# Mutations in a minibinder against a Nitrosopumilus output domain-containing protein

The target is a Nitrosopumilus output domain-containing protein from Thermoprotei.

Target sequence: MSRSASLVKRKLEVIYEKFINLQGADFERVLQFHMSLRNIKNVKEVFVKEPLKFKEAFIDIFGEAAWYIMLDVLKNICRKAGIEEKMLEELFGLNRNEKEGDILQNI

Starting binder sequence: DSSEEAFEKIQRAVYEFAREFVKYRSSPDFPGSVEELKEELKEFFNKAIERFKEISSDPDLVEEVVLHIKAMKKLMITYLEMNQE

Folding the sequences together gives this model.
């Protein structure tokens, strides 16, 4: 694993931990329960190692609007932690094909 | 008719509320304070929980649905609180 990829994984770990600290253990328990039904053993690992898989599962559980609310929370965490928001957009695929507004209106 | 059907209706209502919230957030005519929106959100989710409890007699399903609705509520509250800064 390259040094750049290792740094990205550490940043995603920090983002996830801060997100769960804000949301609480009950939120993580709900996530893990529903992710287990989709054969995801460890929610944090999927978030860090396979962000697109996490996104797809999250949307399946809570809907697309909830995903964009979560993404806004994650972006705020990045801003407060000095982590580049562009990293989230690249890893979760938002900037390539769809804009948040277009997705919400198409639902 | 069924508990599953009622859960789907509640999820759709929560999804539509979240979608409208995002639209209003972007509007220069945003209707009210963050505190007012938080109270409206809490009332909406509490009513959804109460309605589901009235419809379903399966305690395991009720617990799962309540936790799901509370997770959605918490996510939206967090979003609102972060934007009060």
């Amino acid at each position: 694993m390259s040094r750049s990829a290792s740094l990205v994984k550490r940043k995603l770990e920090v983002i996830y931990e801060k997100f769960i600290n804000l949301q609480g253990a009950d939120f993580e328990r709900v996530l893990q329960f529903h992710m287990s039904l989709r054969n995801i053993k460890n929610v944090k690992e999927v978030f860090v190692k396979e962000p697109l898989k996490f996104k797809e599962a999250f949307i399946d559980i809570f809907g697309e609007a909830a995903w964009y609310i979560m993404l806004d929370v994650l972006k705020n965490i990045c801003r407060k932690a000095g982590i580049e928001e562009k990293m989230l957009e690249e890893l979760f695929g938002l900037n390539r094909n769809e804009k948040e507004g277009d997705i919400l209106q198409n639902i | 008719d069924s508990s599953e059907e009622a859960f789907e209706k509640i999820q759709r209502a929560v999804y539509e509320f979240a979608r409208e919230f995002v639209k209003y957030r972007s509007s220069p005519d945003f209707p009210g304070s963050v505190e007012e929106l938080k109270e409206e959100l809490k009332e909406f989710f509490n009513k959804a929980i109460e309605r589901f409890k009235e419809i379903s007699s399966d305690p395991d399903l009720v617990e799962e649905v309540v936790l799901h609705i509370k997770a959605m509520k918490k996510l939206m509250i967090t979003y609102l609180e972060m934007n009060q800064e």

All structures and outcomes described here are computed predictions, and none has been checked by experiment.

## E20K

E20K, in binder helix 1, is predicted to be neutral, so the starting design remains the baseline. Neither glutamate nor lysine engages the target consistently here, which may explain why the charge reversal matters little.

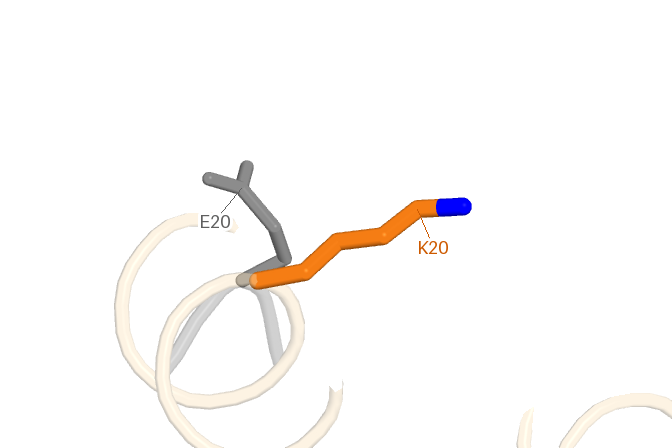
E20K is shown with the old side chain gray and the new one orange; target residues, otherwise blue, are too distant to appear. Here and below, any dashes link polar atoms that lie close in one sampled model; only those that persist from model to model count as bonds in the text.

## K74R

K74R, in helix 3, leaves the modelled interaction about as strong as before and is not kept. Arginine preserves lysine's contact with target Gln23 and adds a hydrogen bond to the backbone of target Leu22, without evident benefit.

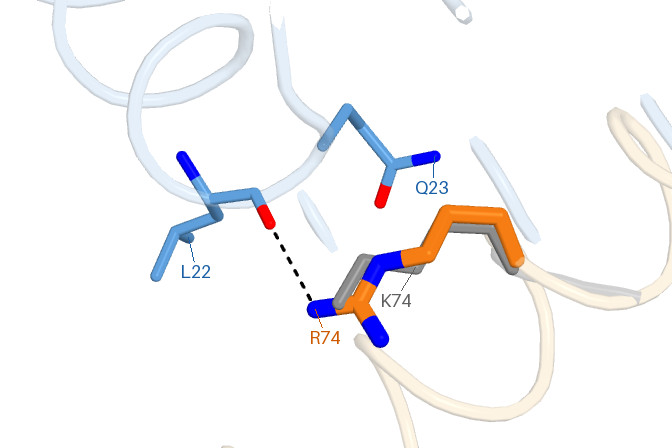
K74R is shown beside target Leu22 and Gln23.

## R19P

The modelled interface improves with R19P, in helix 1, and this variant becomes the baseline. Arginine lies against target Leu104, whereas proline meets target Ala65 and the binder shifts position. Binder Lys23 gains a salt bridge to target Asp72, and binder His68 a hydrogen bond to the backbone of target Ile61, while binder Tyr15 leaves target Gly63. The compact, rigid ring may help by seating the binder where these polar interactions can form.

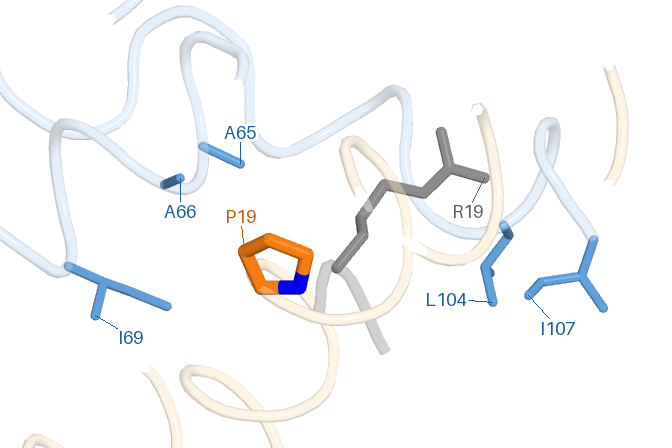
R19P is shown with target Ala65, Ala66, Ile69, Leu104 and Ile107.

## F17Y, A71I and L75Y

Combining F17Y, A71I and L75Y gives a poorer predicted binder, which is discarded. Binder position 17 stays out of the interface. In helix 3, Ile71 retains alanine's contacts with target Phe27 and Val30 but trades Phe62 for Asp26. Binder Tyr75 keeps leucine's partners, extends to target Gln23, Phe27 and Ala66, and hydrogen-bonds to the target backbone at Ala66 and Met70.

Meanwhile, binder His68 loses its hold on target Ile61. The larger side chains may disturb the seating of helix 3, although their effects cannot be separated.

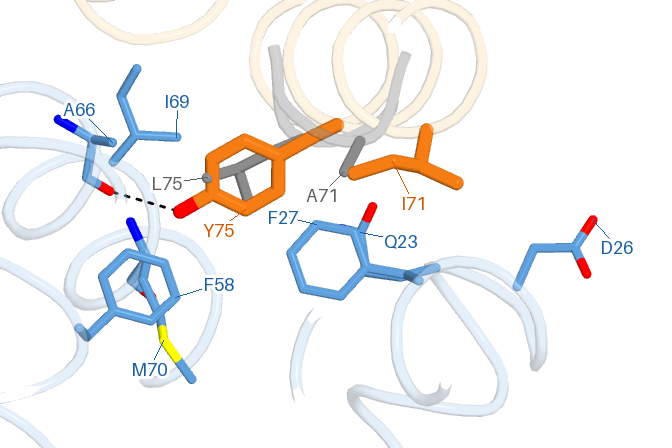
L75Y and A71I are shown among target residues including Gln23, Phe27, Ala66 and Met70.

## F7V

F7V makes no appreciable difference to predicted binding, and the baseline stands. Neither side chain at this helix 1 position maintains contact with the target.

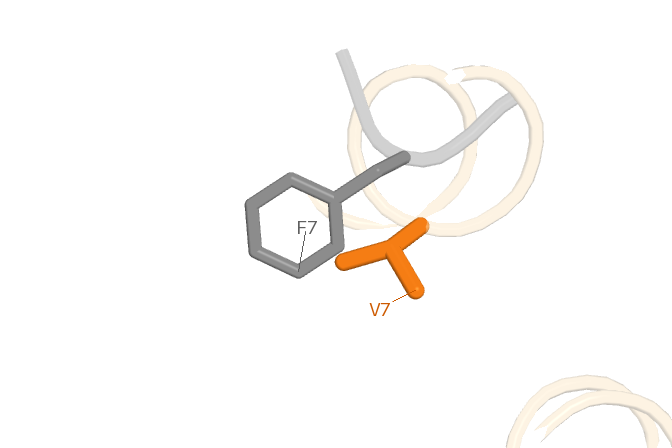
F7V is shown with no target residue near enough to draw.

## P19W

With P19W, the modelled interaction gets much weaker, so proline stays. Tryptophan still meets target Ala65 and also reaches Tyr68, but the binder moves. Its Lys23 loses the salt bridge to target Asp72, and its His68 the hydrogen bond to target Ile61. The bulky indole thus appears to undo the arrangement that arises with proline.

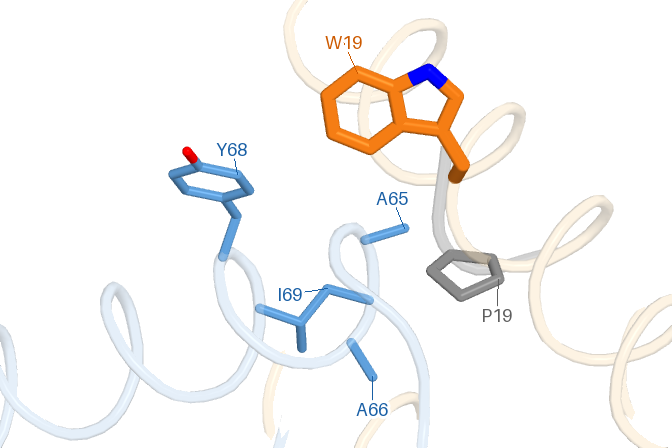
P19W is shown with target Ala65, Ala66, Tyr68 and Ile69.

## F17Y, A71M and E85I

The combination of F17Y, A71M and E85I is computed to be highly unfavorable and is dropped. Binder Tyr17 stays clear of the target, and terminal Ile85 gives up glutamate's glancing contact with target Asn76. Binder Met71 adds target Leu31 to alanine's partners, while binder His68 again parts from target Ile61. Both variants that enlarge position 71 share this loss, suggesting limited room there, though neither isolates the mutation.

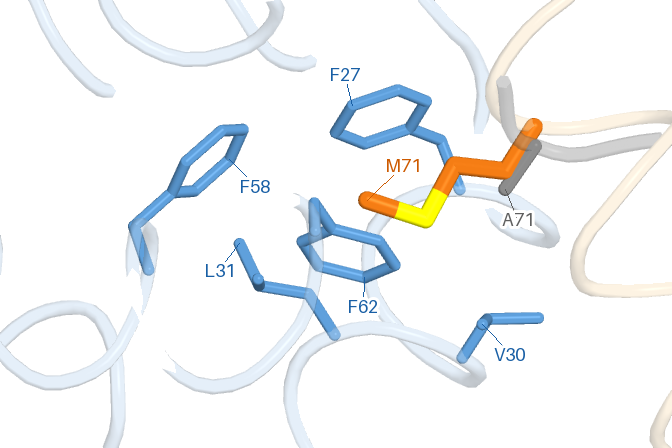
A71M is shown with target Phe27, Val30, Leu31, Phe58 and Phe62.

## R12E

R12E, in helix 1, is predicted to be deleterious and is not retained. Neither residue has a lasting partner on the target, but nearby binder Tyr15 loses contact with target Phe62, so the effect may be indirect.

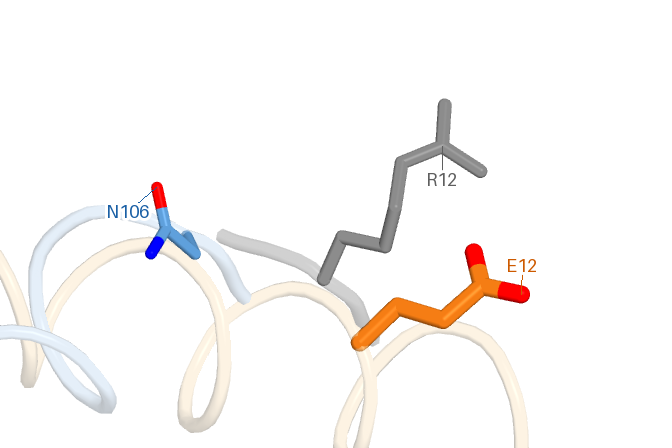
R12E is shown with target Asn106.

## R12F

R12F yields a better predicted binder and joins R19P in the baseline. Phenylalanine, like arginine, forms no persistent interaction with the target, and the contacts do not explain the gain.

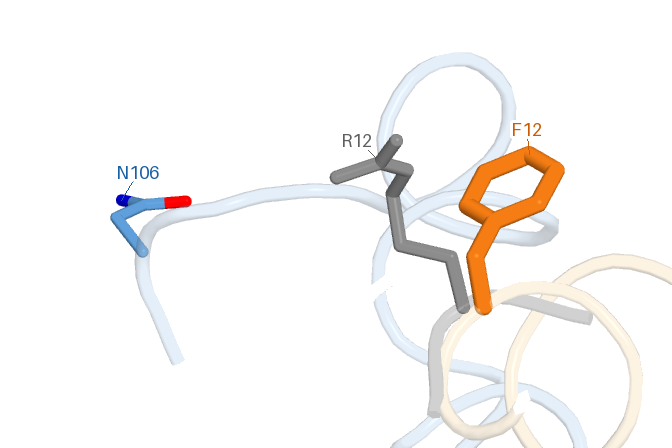
R12F is shown with target Asn106.

## E20K, D29E and L67D

The modelled interaction gets stronger with E20K, D29E and L67D, and all three are carried forward. In helix 3, Leu67 only grazes target Val30, whereas aspartate forms a salt bridge with target Arg29. Binder Lys20 rests more firmly against target Ala65 than glutamate does, and binder loop position 29 remains outside the interface.

Pairing an acid with the target's arginine is a plausible source of the gain, especially as E20K alone is predicted to be neutral in the starting design. That background differs, however, and L67D is not isolated.

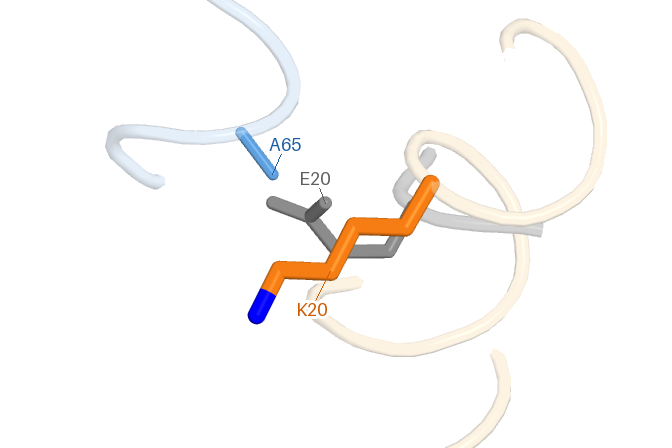
E20K is shown beside target Ala65.

## E64Y, M76V and T78H

When E64Y, M76V and T78H enter helix 3 together, the modelled interface deteriorates sharply, and the variant is rejected. The binder cannot be placed reliably, so its new contacts are unknown. In the baseline, its Glu64 skims target Phe33 and His34, its Met76 meets target Ile69, and its Thr78 fits against target Leu22 and Val73 while hydrogen-bonding to Gln23. Valine may be too short or histidine too large to preserve that fit.

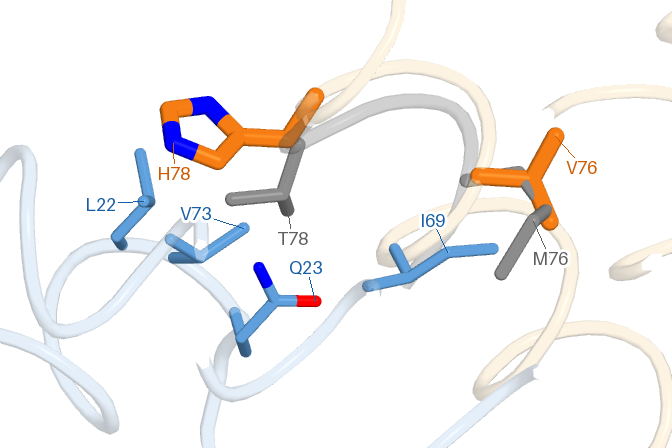
T78H and M76V are shown with target Leu22, Gln23, Ile69 and Val73.

## H68Y

H68Y is computed to be unfavorable, so helix 3 keeps its histidine. Tyrosine retains the contacts with target Ile61 and Phe62, including the backbone hydrogen bond, but loses His34. Binder Tyr15 gains a hydrogen bond to the backbone of target Ile59, which apparently cannot offset a poorer fit of the larger ring.

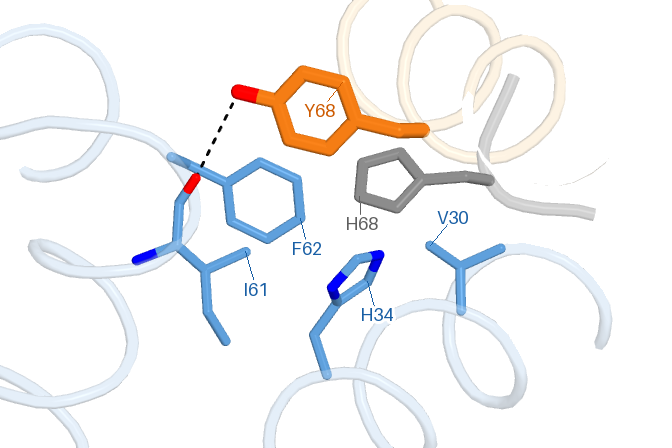
H68Y is shown with target Val30, His34, Ile61 and Phe62.

## K23S, K74S and E85K

The variant carrying K23S, K74S and E85K is a poorer predicted binder and is set aside. Binder Ser23 loses lysine's contact with target Ile69 and its salt bridge to Asp72. Reversing the charge of binder Glu85 removes the salt bridge it now makes with target Lys80. Binder Ser74 hydrogen-bonds to target Gln23, but the lost charge pairing probably outweighs this.

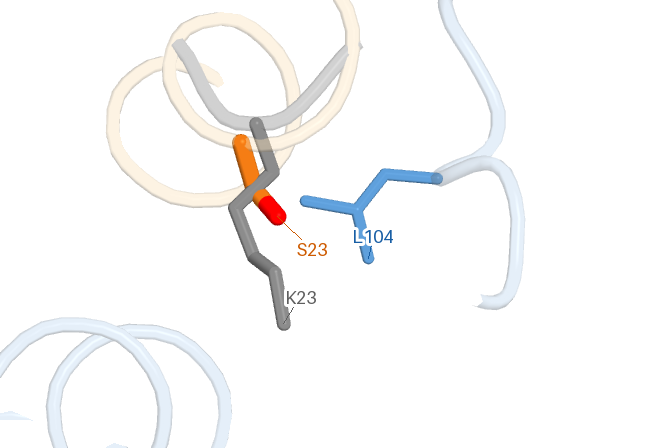
K23S is shown near target Leu104, with the old binder superimposed on the new pose.

## K74R in the current baseline

In this background, K74R is again predicted to be neutral and is not adopted. Both long, basic side chains lie against target Gln23 and appear interchangeable.

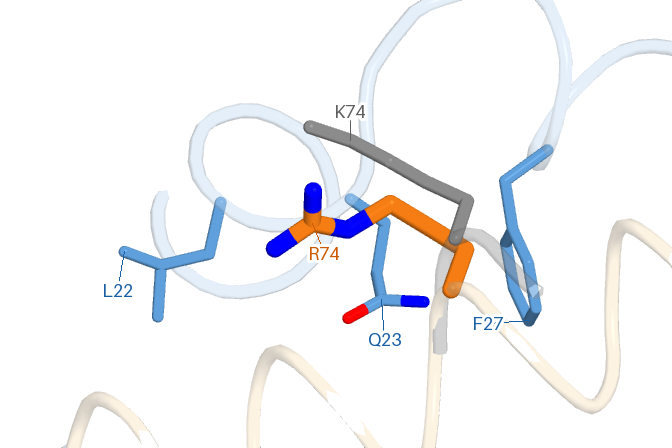
K74R is shown with target Leu22, Gln23 and Phe27.

## P19A

P19A is predicted to be strongly deleterious, and the baseline is unchanged. Alanine still touches target Ala65, but binder Lys20, Ala71 and Met76 lose target Ala65, Phe62 and Ile69, respectively. Since arginine, tryptophan and alanine all fare worse than proline, its ring shape or backbone constraint probably matters more than small size alone.

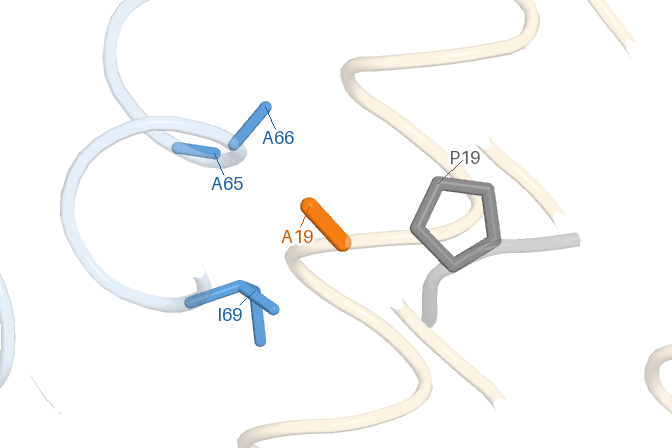
P19A is shown with target Ala65, Ala66 and Ile69.

## M82I

Predicted binding holds level with M82I, late in helix 3, and methionine is kept. Isoleucine maintains contact with target Val73 and Asn76 but not Asp72, suggesting that this last contact is dispensable.

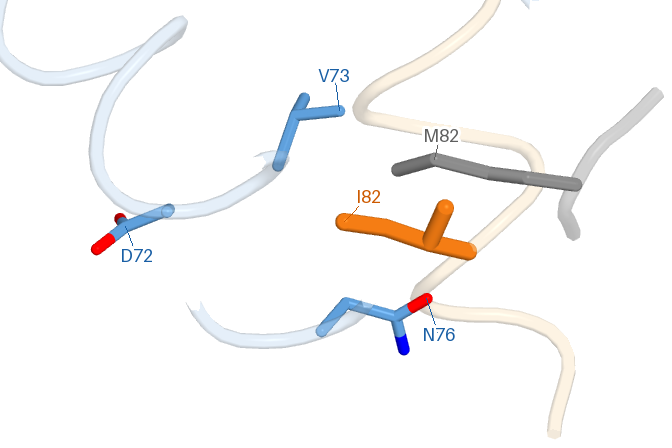
M82I is shown with target Asp72, Val73 and Asn76.

## E16D, P19G and H68Y

Together, E16D, P19G and H68Y weaken the modelled interaction and are not retained. Binder Asp16 loses glutamate's faint contact with target Ala65, which binder Gly19 only brushes. Binder Tyr68 keeps histidine's partners this time, but binder Lys23 separates from target Ile69 and Asp72. Flexible glycine may fail to hold helix 1 as proline does, although H68Y is also computed to be unfavorable alone.

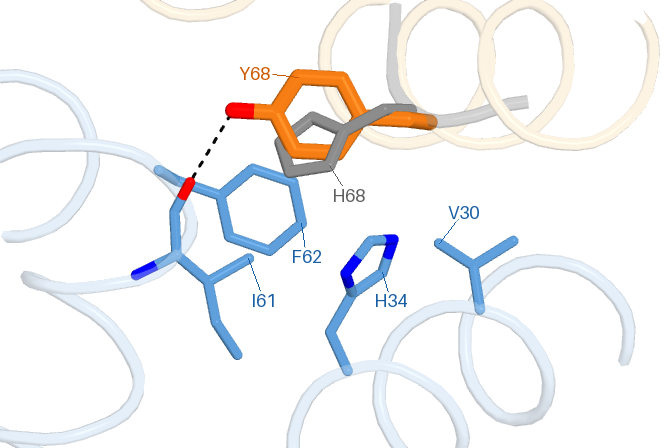
H68Y is shown in this combination with target Val30, His34, Ile61 and Phe62.

## E16S, V22T and Y79R

E16S, V22T and Y79R produce a far poorer predicted binder, leaving the baseline in place. Binder Ser16 is out of contact, while Thr22 exchanges valine's light touch on target Ile69 for a hydrogen bond to the backbone of target Leu104. In helix 3, Arg79 gains a salt bridge to target Asp72 but loses tyrosine's contact with target Val73.

Binder Pro19 and Lys20 also leave target Ala65, and binder Lys23 leaves target Ile69. The new polar bonds seem a poor exchange for this nonpolar packing.

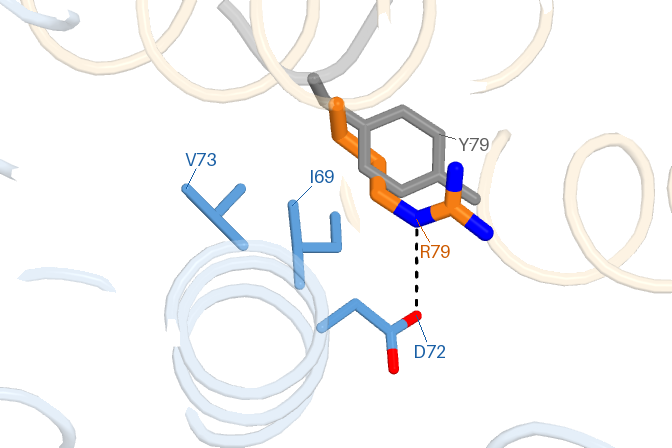
Y79R is shown with target Ile69, Asp72 and Val73.

## The design with R12F, R19P, E20K, D29E and L67D

The best design overall carries these five mutations. It is a far better predicted binder than the starting design, and its interface is modelled with confidence.

Final binder sequence: DSSEEAFEKIQFAVYEFAPKFVKYRSSPEFPGSVEELKEELKEFFNKAIERFKEISSDPDLVEEVVDHIKAMKKLMITYLEMNQE

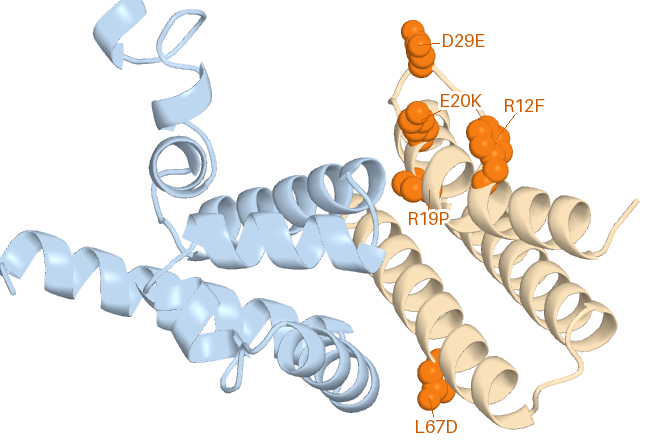
The final complex is shown with the target pale blue, the binder pale orange and the side chains that differ from the start as orange spheres.

## What the predictions favor

The predictions favor a binder whose helix 3 covers the target's nonpolar helical surface. Small Ala71 fits against target Phe27, Val30 and Phe62, while binder Met72, Leu75, Met76 and Tyr79 together cover target Phe19, Phe62, Ala66, Ile69 and Val73. Binder His68 and Thr78 add hydrogen bonds to the target's Ile61 backbone and to its Gln23, respectively. In helix 1, proline is preferred at position 19, opposite target Ala65, and phenylalanine at position 12, for reasons that remain unclear.

Complementary charges accompany this packing: binder Lys23, Asp67 and Glu85 pair with target Asp72, Arg29 and Lys80, although no variant isolates their contributions. Binder position 74 accepts lysine or arginine, and position 82 methionine or isoleucine.

The predictions argue against replacing binder Pro19, or introducing tyrosine at 68 or glutamate at 12. With less certainty, because the mutations come in groups, they disfavor enlarging Ala71 or Leu75, altering Met76, Thr78 or Tyr79, and removing the salt bridges. Additional contacts tend not to help the modelled interface when they displace existing ones.